A lone glutamate stands out at this site, the only charged residue on a largely helical surface rich in leucine, alanine and glutamine. It belongs to our target, the nucleoid-associated protein CLV29_2856 from Actinomycetota.

Target sequence: MFGDGADMQGLLAQAQAMQEQLAQAQEELANAEVSGTAGGGLVSVTLTGTGELTAVDIKPEAVDADDTESLSDLIIAAYRDAQAKTQQLAEEKLGPVAGGFGGGDSPLGGGGFPGLPG

Starting minibinder, 94 residues: SLEEDIRVLLQFFRALRSVTEAVAYYTGKPLSEEVIRALDEAEELFRRALRGEATPEEVERIFAEVRKHAPPYSRPNFDILREGGTAVVAEQNS

The two are predicted to dock like this:
Amino acid sequence: MFGDGADMQGLLAQAQAMQEQLAQAQEELANAEVSGTAGGGLVSVTLTGTGELTAVDIKPEAVDADDTESLSDLIIAAYRDAQAKTQQLAEEKLGPVAGGFGGGDSPLGGGGFPGLPG
Amino acid sequence: SLEEDIRVLLQFFRALRSVTEAVAYYTGKPLSEEVIRALDEAEELFRRALRGEATPEEVERIFAEVRKHAPPYSRPNFDILREGGTAVVAEQNS
């Protein structure tokens, strides 16, 4: 029975580390760039890891003044492709932080935090 | 002391909550209202316990739940940073 202080010191250190890990992951996501494409590369959309749109690249071959709707559809498709990749990146950067405690859905791990009844 | 232990548990809970909320936000998988309400209630219970307003049974339950679900050796926090492009492996802080 080693003192409860040692257990609490370990929990405090882990809490501080998790906050630092989260801040680092958020910064990495904010600085990352993720590109999605459509039309075989005719349109490319770039988002930050946090989902902010920073660039749209449209090749001249994608442009038809008599059919602007097709270009709009390509932009939306490229955006959705980028968005899916951004969400995948977030899982990669944040998954280890959340998964290190054995249950990303609950604050205290799988089903172990049901509102601390009382 | 009991008060000091409750403060550490609250800090640990807030860290877990922050990570959980960030995952939900960035992955586009929002927390259910039920989960959000449970998180709010748990945090308020910690605060009531710090003010001496929680019953002894409520306090004991807080400790039991944390110990049951978060033993020290099952929470490898610094390995998570290593996966993110190399970080400190030896400490729980980077």

Every structure here is predicted, and every binding outcome is computed from those structures rather than measured.

At the start, the binder's first helix lies along the target, and binder K29, in the following loop, forms a salt bridge with that glutamate, E91. Each design is made from, and compared with, the best so far, which we call the baseline.

Q: What happens when we combine F12Y in helix 1, R61V in helix 3 and L81Q in helix 4?

A: Computed binding holds about level, so the baseline stays. Tyrosine keeps the phenylalanine's contacts with target L11, Q14 and A15, trading F101 for M18 as the pose shifts. Binder V61 only grazes target P117, and position 81 has no lasting partner either way. One aromatic ring seems able to replace another.

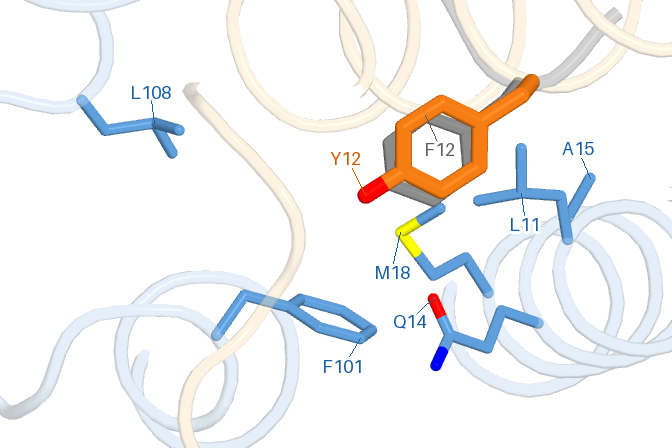
F12Y, with the old side chain gray, the new one orange, and target residues including L11, Q14, A15 and M18 blue. Dashes in these pictures mark polar contacts in a single prediction; a bond that most other predictions lack is treated as absent in the text.

Q: How does V19A, midway along helix 1, fare?

A: It is predicted to weaken binding. Valine rests against target L22, V97 and A98, whereas alanine only brushes M18, L22 and V97. The binder shifts and its H69 gains a hydrogen bond to the backbone of target G112, apparently too little to repay the lost packing in this pose.

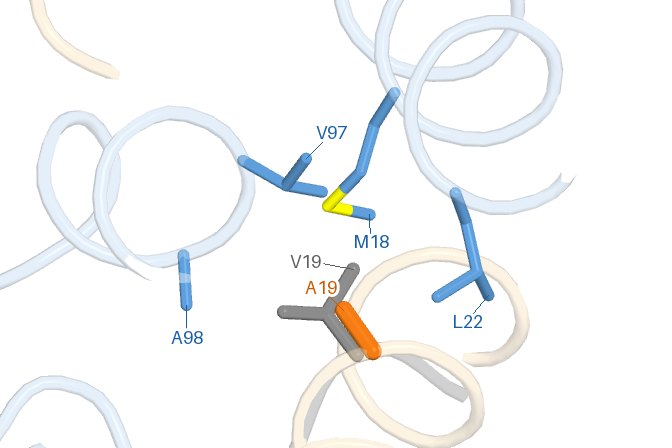
V19A beside target M18, L22, V97 and A98.

Q: And V8G, earlier in the same helix?

A: Computed binding goes down. Valine nestles among target M8, L11 and L12, while glycine scarcely reaches M8 and L12. It probably leaves this hydrophobic patch uncovered and may loosen the helix too.

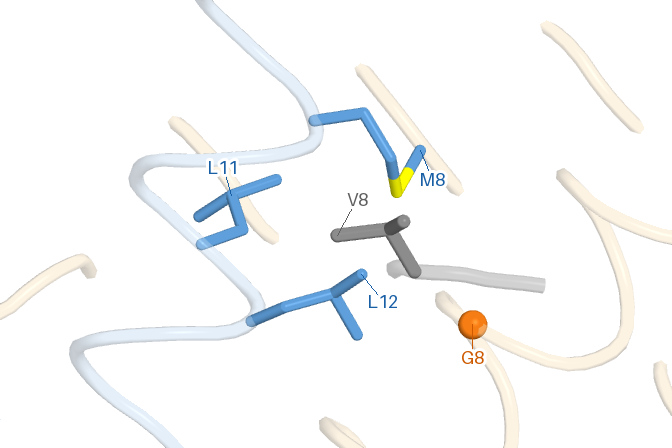
V8G with target M8, L11 and L12.

Q: What does N93E do at the end of helix 4?

A: The prediction hardly changes. Neither asparagine nor glutamate holds a contact with the target, which may be why the added charge matters little.

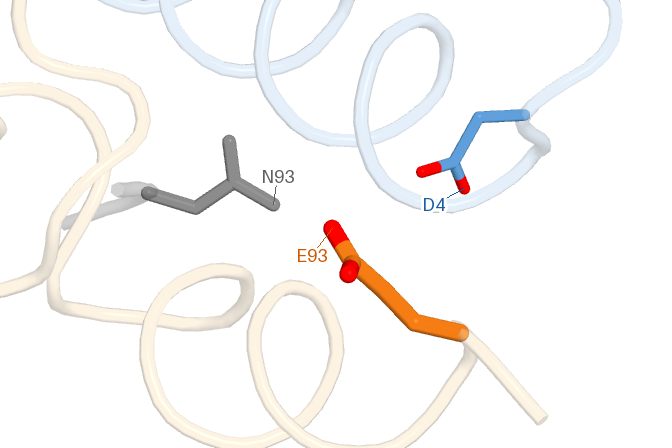
N93E and target D4, with the old binder overlaid on the new pose.

Q: What about A42V in helix 2?

A: It is computed to be roughly neutral. Alanine lightly touches target F113, and valine, in a shifted pose, has no steady partner. There seems to be little here to lose.

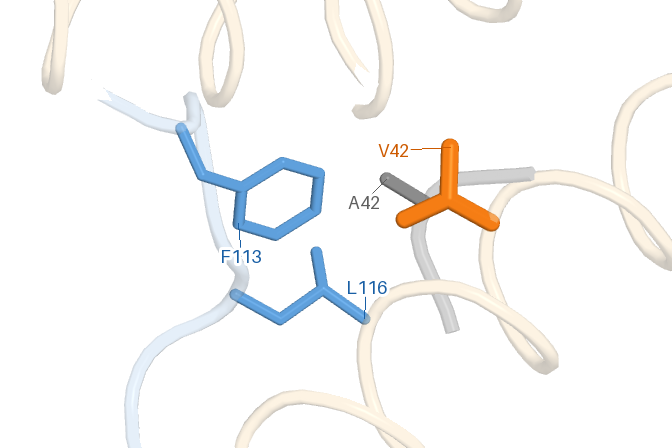
A42V with target F113 and L116.

Q: What follows if R61A removes a charge from helix 3?

A: Predicted binding stays much the same. Neither residue engages the target consistently, suggesting that the arginine contributes little to the interface.

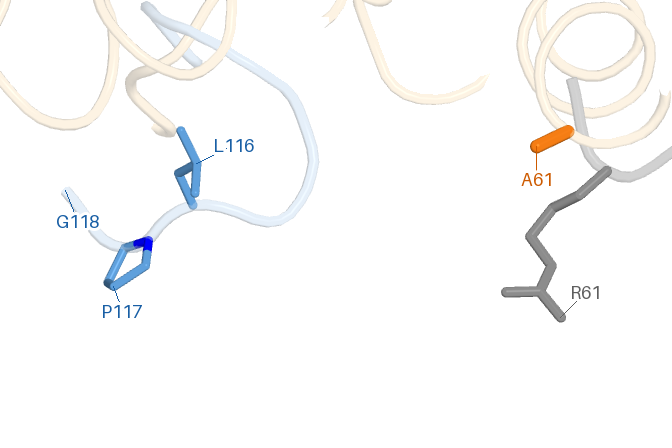
R61A with target L116, P117 and G118.

Q: And if L39E adds a charge to helix 2?

A: There is no clear predicted gain or loss. Leucine and glutamate both just skim target F113, a contact presumably too marginal for their different chemistry to count.

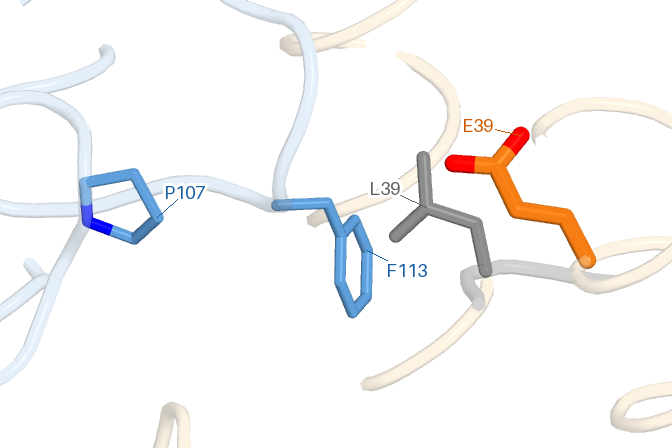
L39E with target P107 and F113.

Q: What would you expect from Y26D, near the end of helix 1?

A: It is computed to be strongly unfavorable. Tyrosine lies against target Q26, L29, T50 and L94, but with aspartate the binder cannot be placed reliably. A short, charged side chain is probably a poor substitute for a broad ring against those leucines.

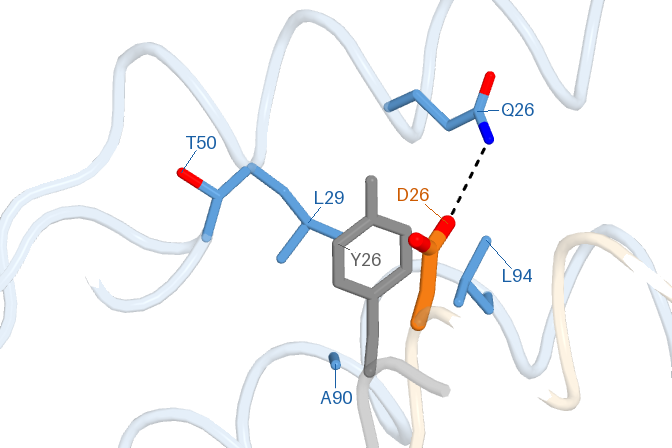
Y26D with target Q26, L29, T50 and L94.

Q: One turn back along the helix, what does A22I do?

A: It is predicted to diminish binding. Alanine sits lightly by target L22, Q26 and L94, and isoleucine presses more fully on L22 and Q26. However, the pose shifts, parting binder Q11 from target L12 and binder Y26 from target Q26. The extra bulk may pry other contacts apart.

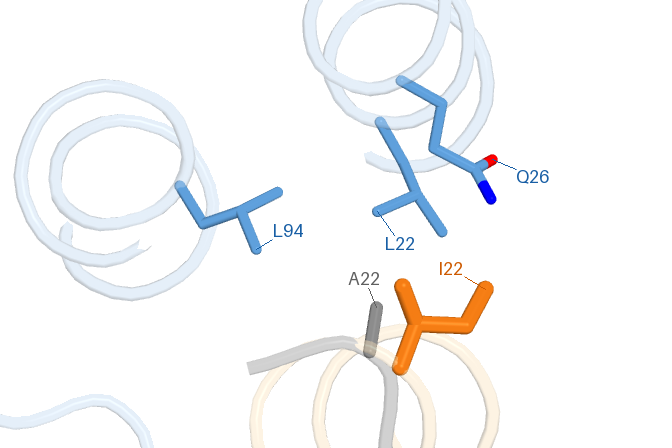
A22I beside target L22, Q26 and L94.

Q: How do F12M and A15Q in helix 1 fare together with Q92E in helix 4?

A: They bring a large predicted loss, with no dependable pose. In the baseline, binder F12 meets target L11, Q14, A15 and F101, and binder A15 fits against target A15, M18 and Q19. Losing the ring or crowding the alanine's space could be responsible, but we cannot separate the three mutations.

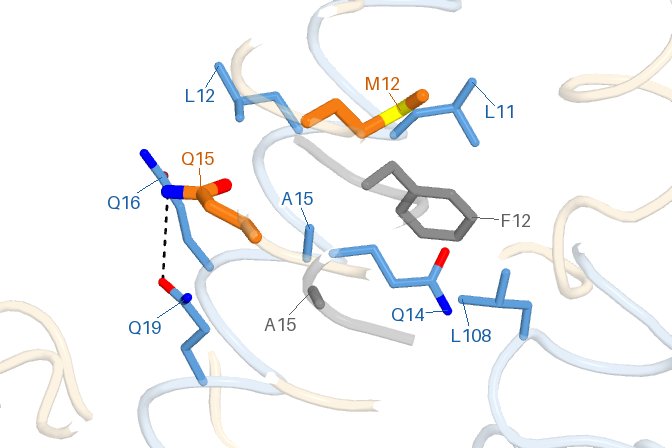
F12M and A15Q with target residues including L11, Q14, A15 and Q19.

Q: What does F12Q do on its own?

A: Computed binding goes down. Glutamine still touches target L11 and A15 and now hydrogen-bonds to Q14, but the F101 contact is gone. That bond apparently cannot make up for a ring's broad packing surface.

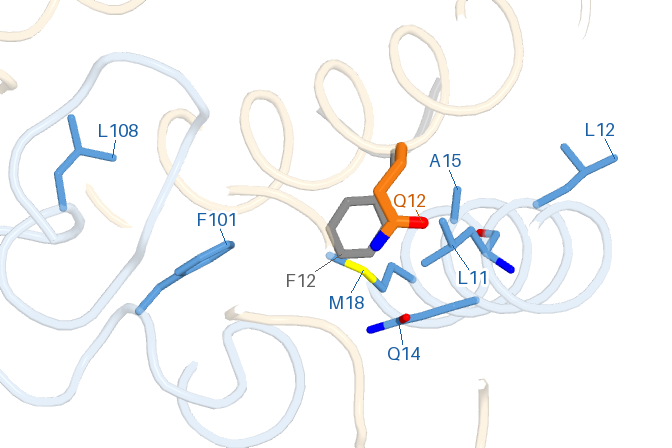
F12Q among target residues including L11, Q14, A15 and F101.

Q: What happens with P76G in helix 4?

A: It is predicted to strengthen binding, and this design becomes the baseline. Proline has no steady target contact and glycine merely grazes target G102, so local contacts do not explain the result. The binder adopts a different pose, perhaps because removing a rigid proline lets helix 4 settle differently.

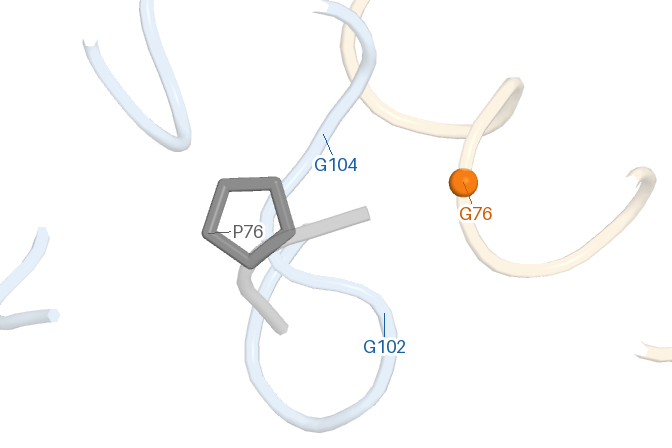
P76G with target G102 and G104, the old binder overlaid on the new pose.

Q: With G76 in place, what comes of V19A, V23N and T27S together in helix 1?

A: The combination is computed to be favorable, and all three carry forward into the new baseline. Position 19 gives up target L22 but keeps M18, V97 and A98. Position 23 retains target L94, and position 27 retains E91 while leaving A90; both lose F113. Elsewhere, binder L16 gains target A98, and binder Y26 loses target Q26.

Trimming these branched side chains may let the helix seat better, though no single mutation can take the credit. Since V19A alone is a predicted loss in the starting design, its effect may depend on its surroundings, or its companions may outweigh it.

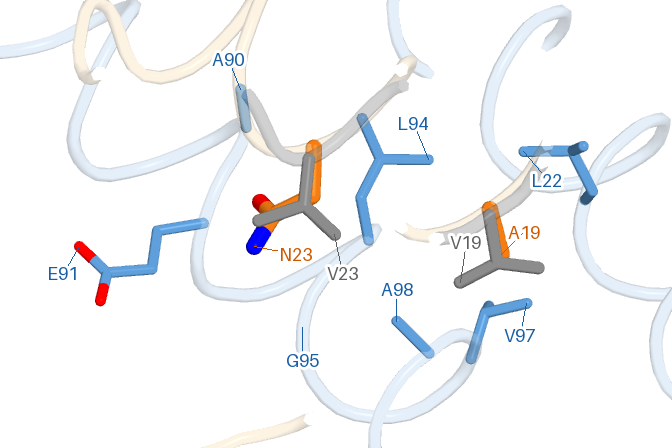
V19A and V23N with target residues including L22, L94, V97 and A98.

Q: Back at position 12, what about F12H?

A: Computed binding is about unchanged, so the baseline keeps phenylalanine. Histidine covers the same target residues, L11, Q14, A15 and M18, and adds a hydrogen bond to Q14. Binder A22 also gains target L94, and binder E83 gains target F2, without clear benefit. Set beside tyrosine and glutamine, this suggests that the ring matters more than the hydrogen bond.

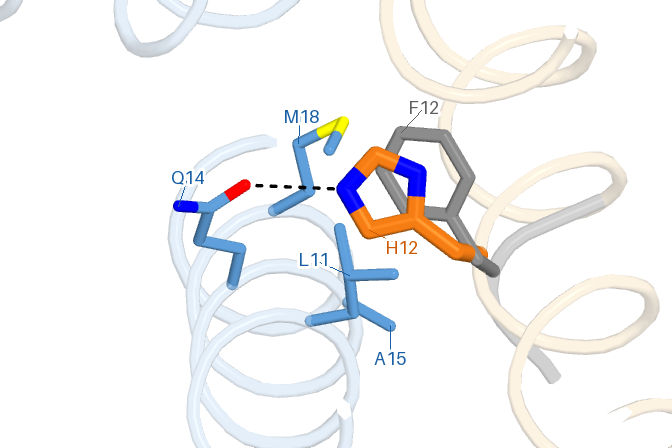
F12H with target L11, Q14, A15 and M18.

Q: What does G28S do in the loop after helix 1?

A: It makes little predicted difference and is not kept. Glycine barely reaches target Q87, while serine rests against it and forms a hydrogen bond. That bond may simply replace one with water.

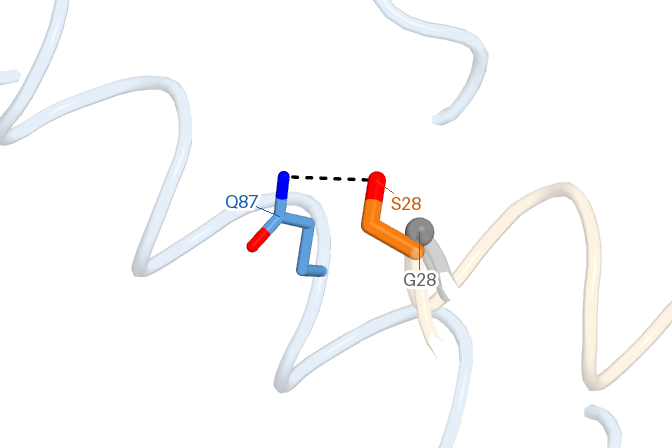
G28S beside target Q87.

Q: How does S74L in helix 4 fare?

A: Computed binding goes down sharply. Serine only brushes target A98, whereas leucine leans on it. Binder L16 loses its contact with A98, and binder N77 loses its hydrogen bond to that residue's backbone, although binder Y26 regains target Q26. The leucine seems to displace more valuable neighbors.

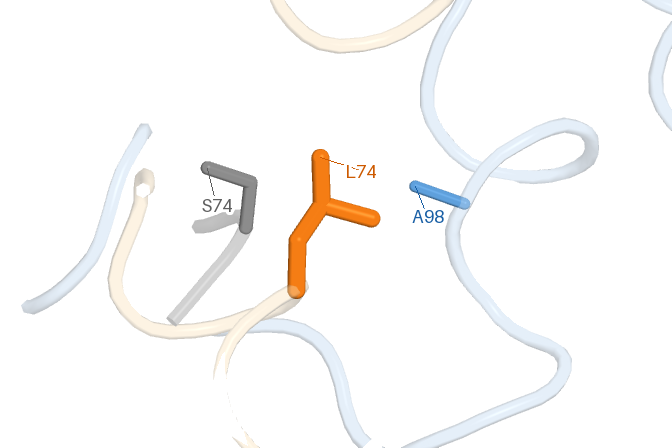
S74L beside target A98.

Q: And N77D, one turn along?

A: It is predicted to weaken binding greatly. Asparagine hydrogen-bonds to the backbone of target A98, while aspartate holds no contact. The likely reason is that an amide can donate a hydrogen bond to a backbone carbonyl and a carboxylate cannot. As the pose shifts, binder L16 and Y73 also leave A98, and new contacts from binder F13, L16 and V66 to target F113 do not compensate.

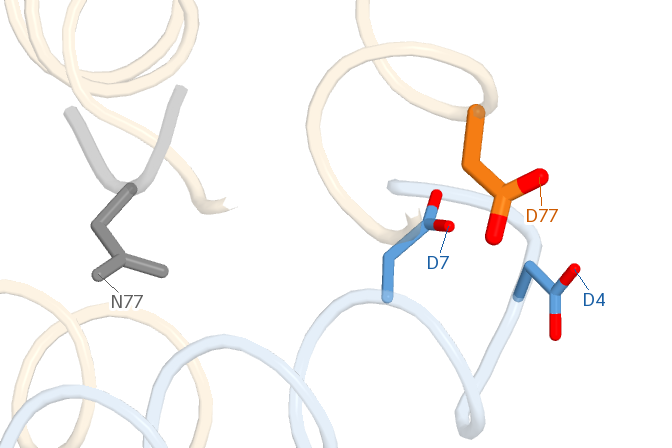
N77D with target D4 and D7, the old binder overlaid on the new pose.

The best design overall carries V19A, V23N, T27S and P76G. It shows a large predicted gain over the start, with a confidently modelled interface.

Final sequence: SLEEDIRVLLQFFRALRSATEANAYYSGKPLSEEVIRALDEAEELFRRALRGEATPEEVERIFAEVRKHAPPYSRGNFDILREGGTAVVAEQNS

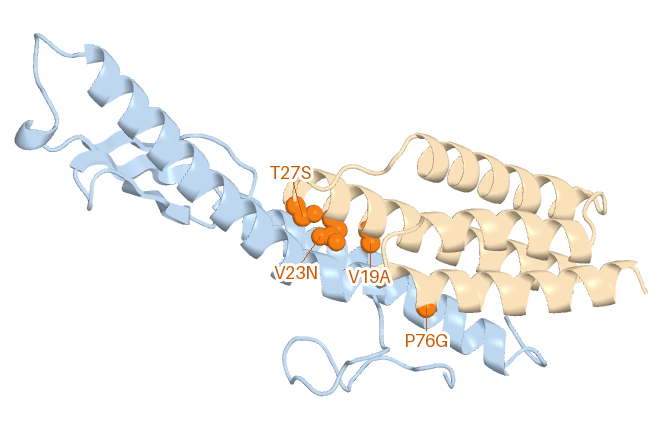
The final complex, with the target pale blue, the binder pale orange, and side chains that differ from the start as orange spheres.

So what does this target want? The predictions favor a binder helix with a largely hydrophobic face. Binder V8 covers target M8, L11 and L12, a ring at position 12 meets target L11, Q14, A15 and M18, and binder Y26 lies against target T50 and L94. Between them, the favored design keeps alanine at 15 and 22 and uses A19, N23 and S27 as a set, alongside G76. Binder K29 retains its salt bridge with target E91, though no mutation tests it.

Around target A98, the predictions favor packing from binder L16 and Y73, a small residue at 74, and an asparagine at 77 to bond with the backbone. They disfavor glycine at 8, glutamine at 12, added bulk at 22 or 74, and aspartate at 26 or 77, while extra hydrogen bonds to target Q14 or Q87 bring no clear predicted gain.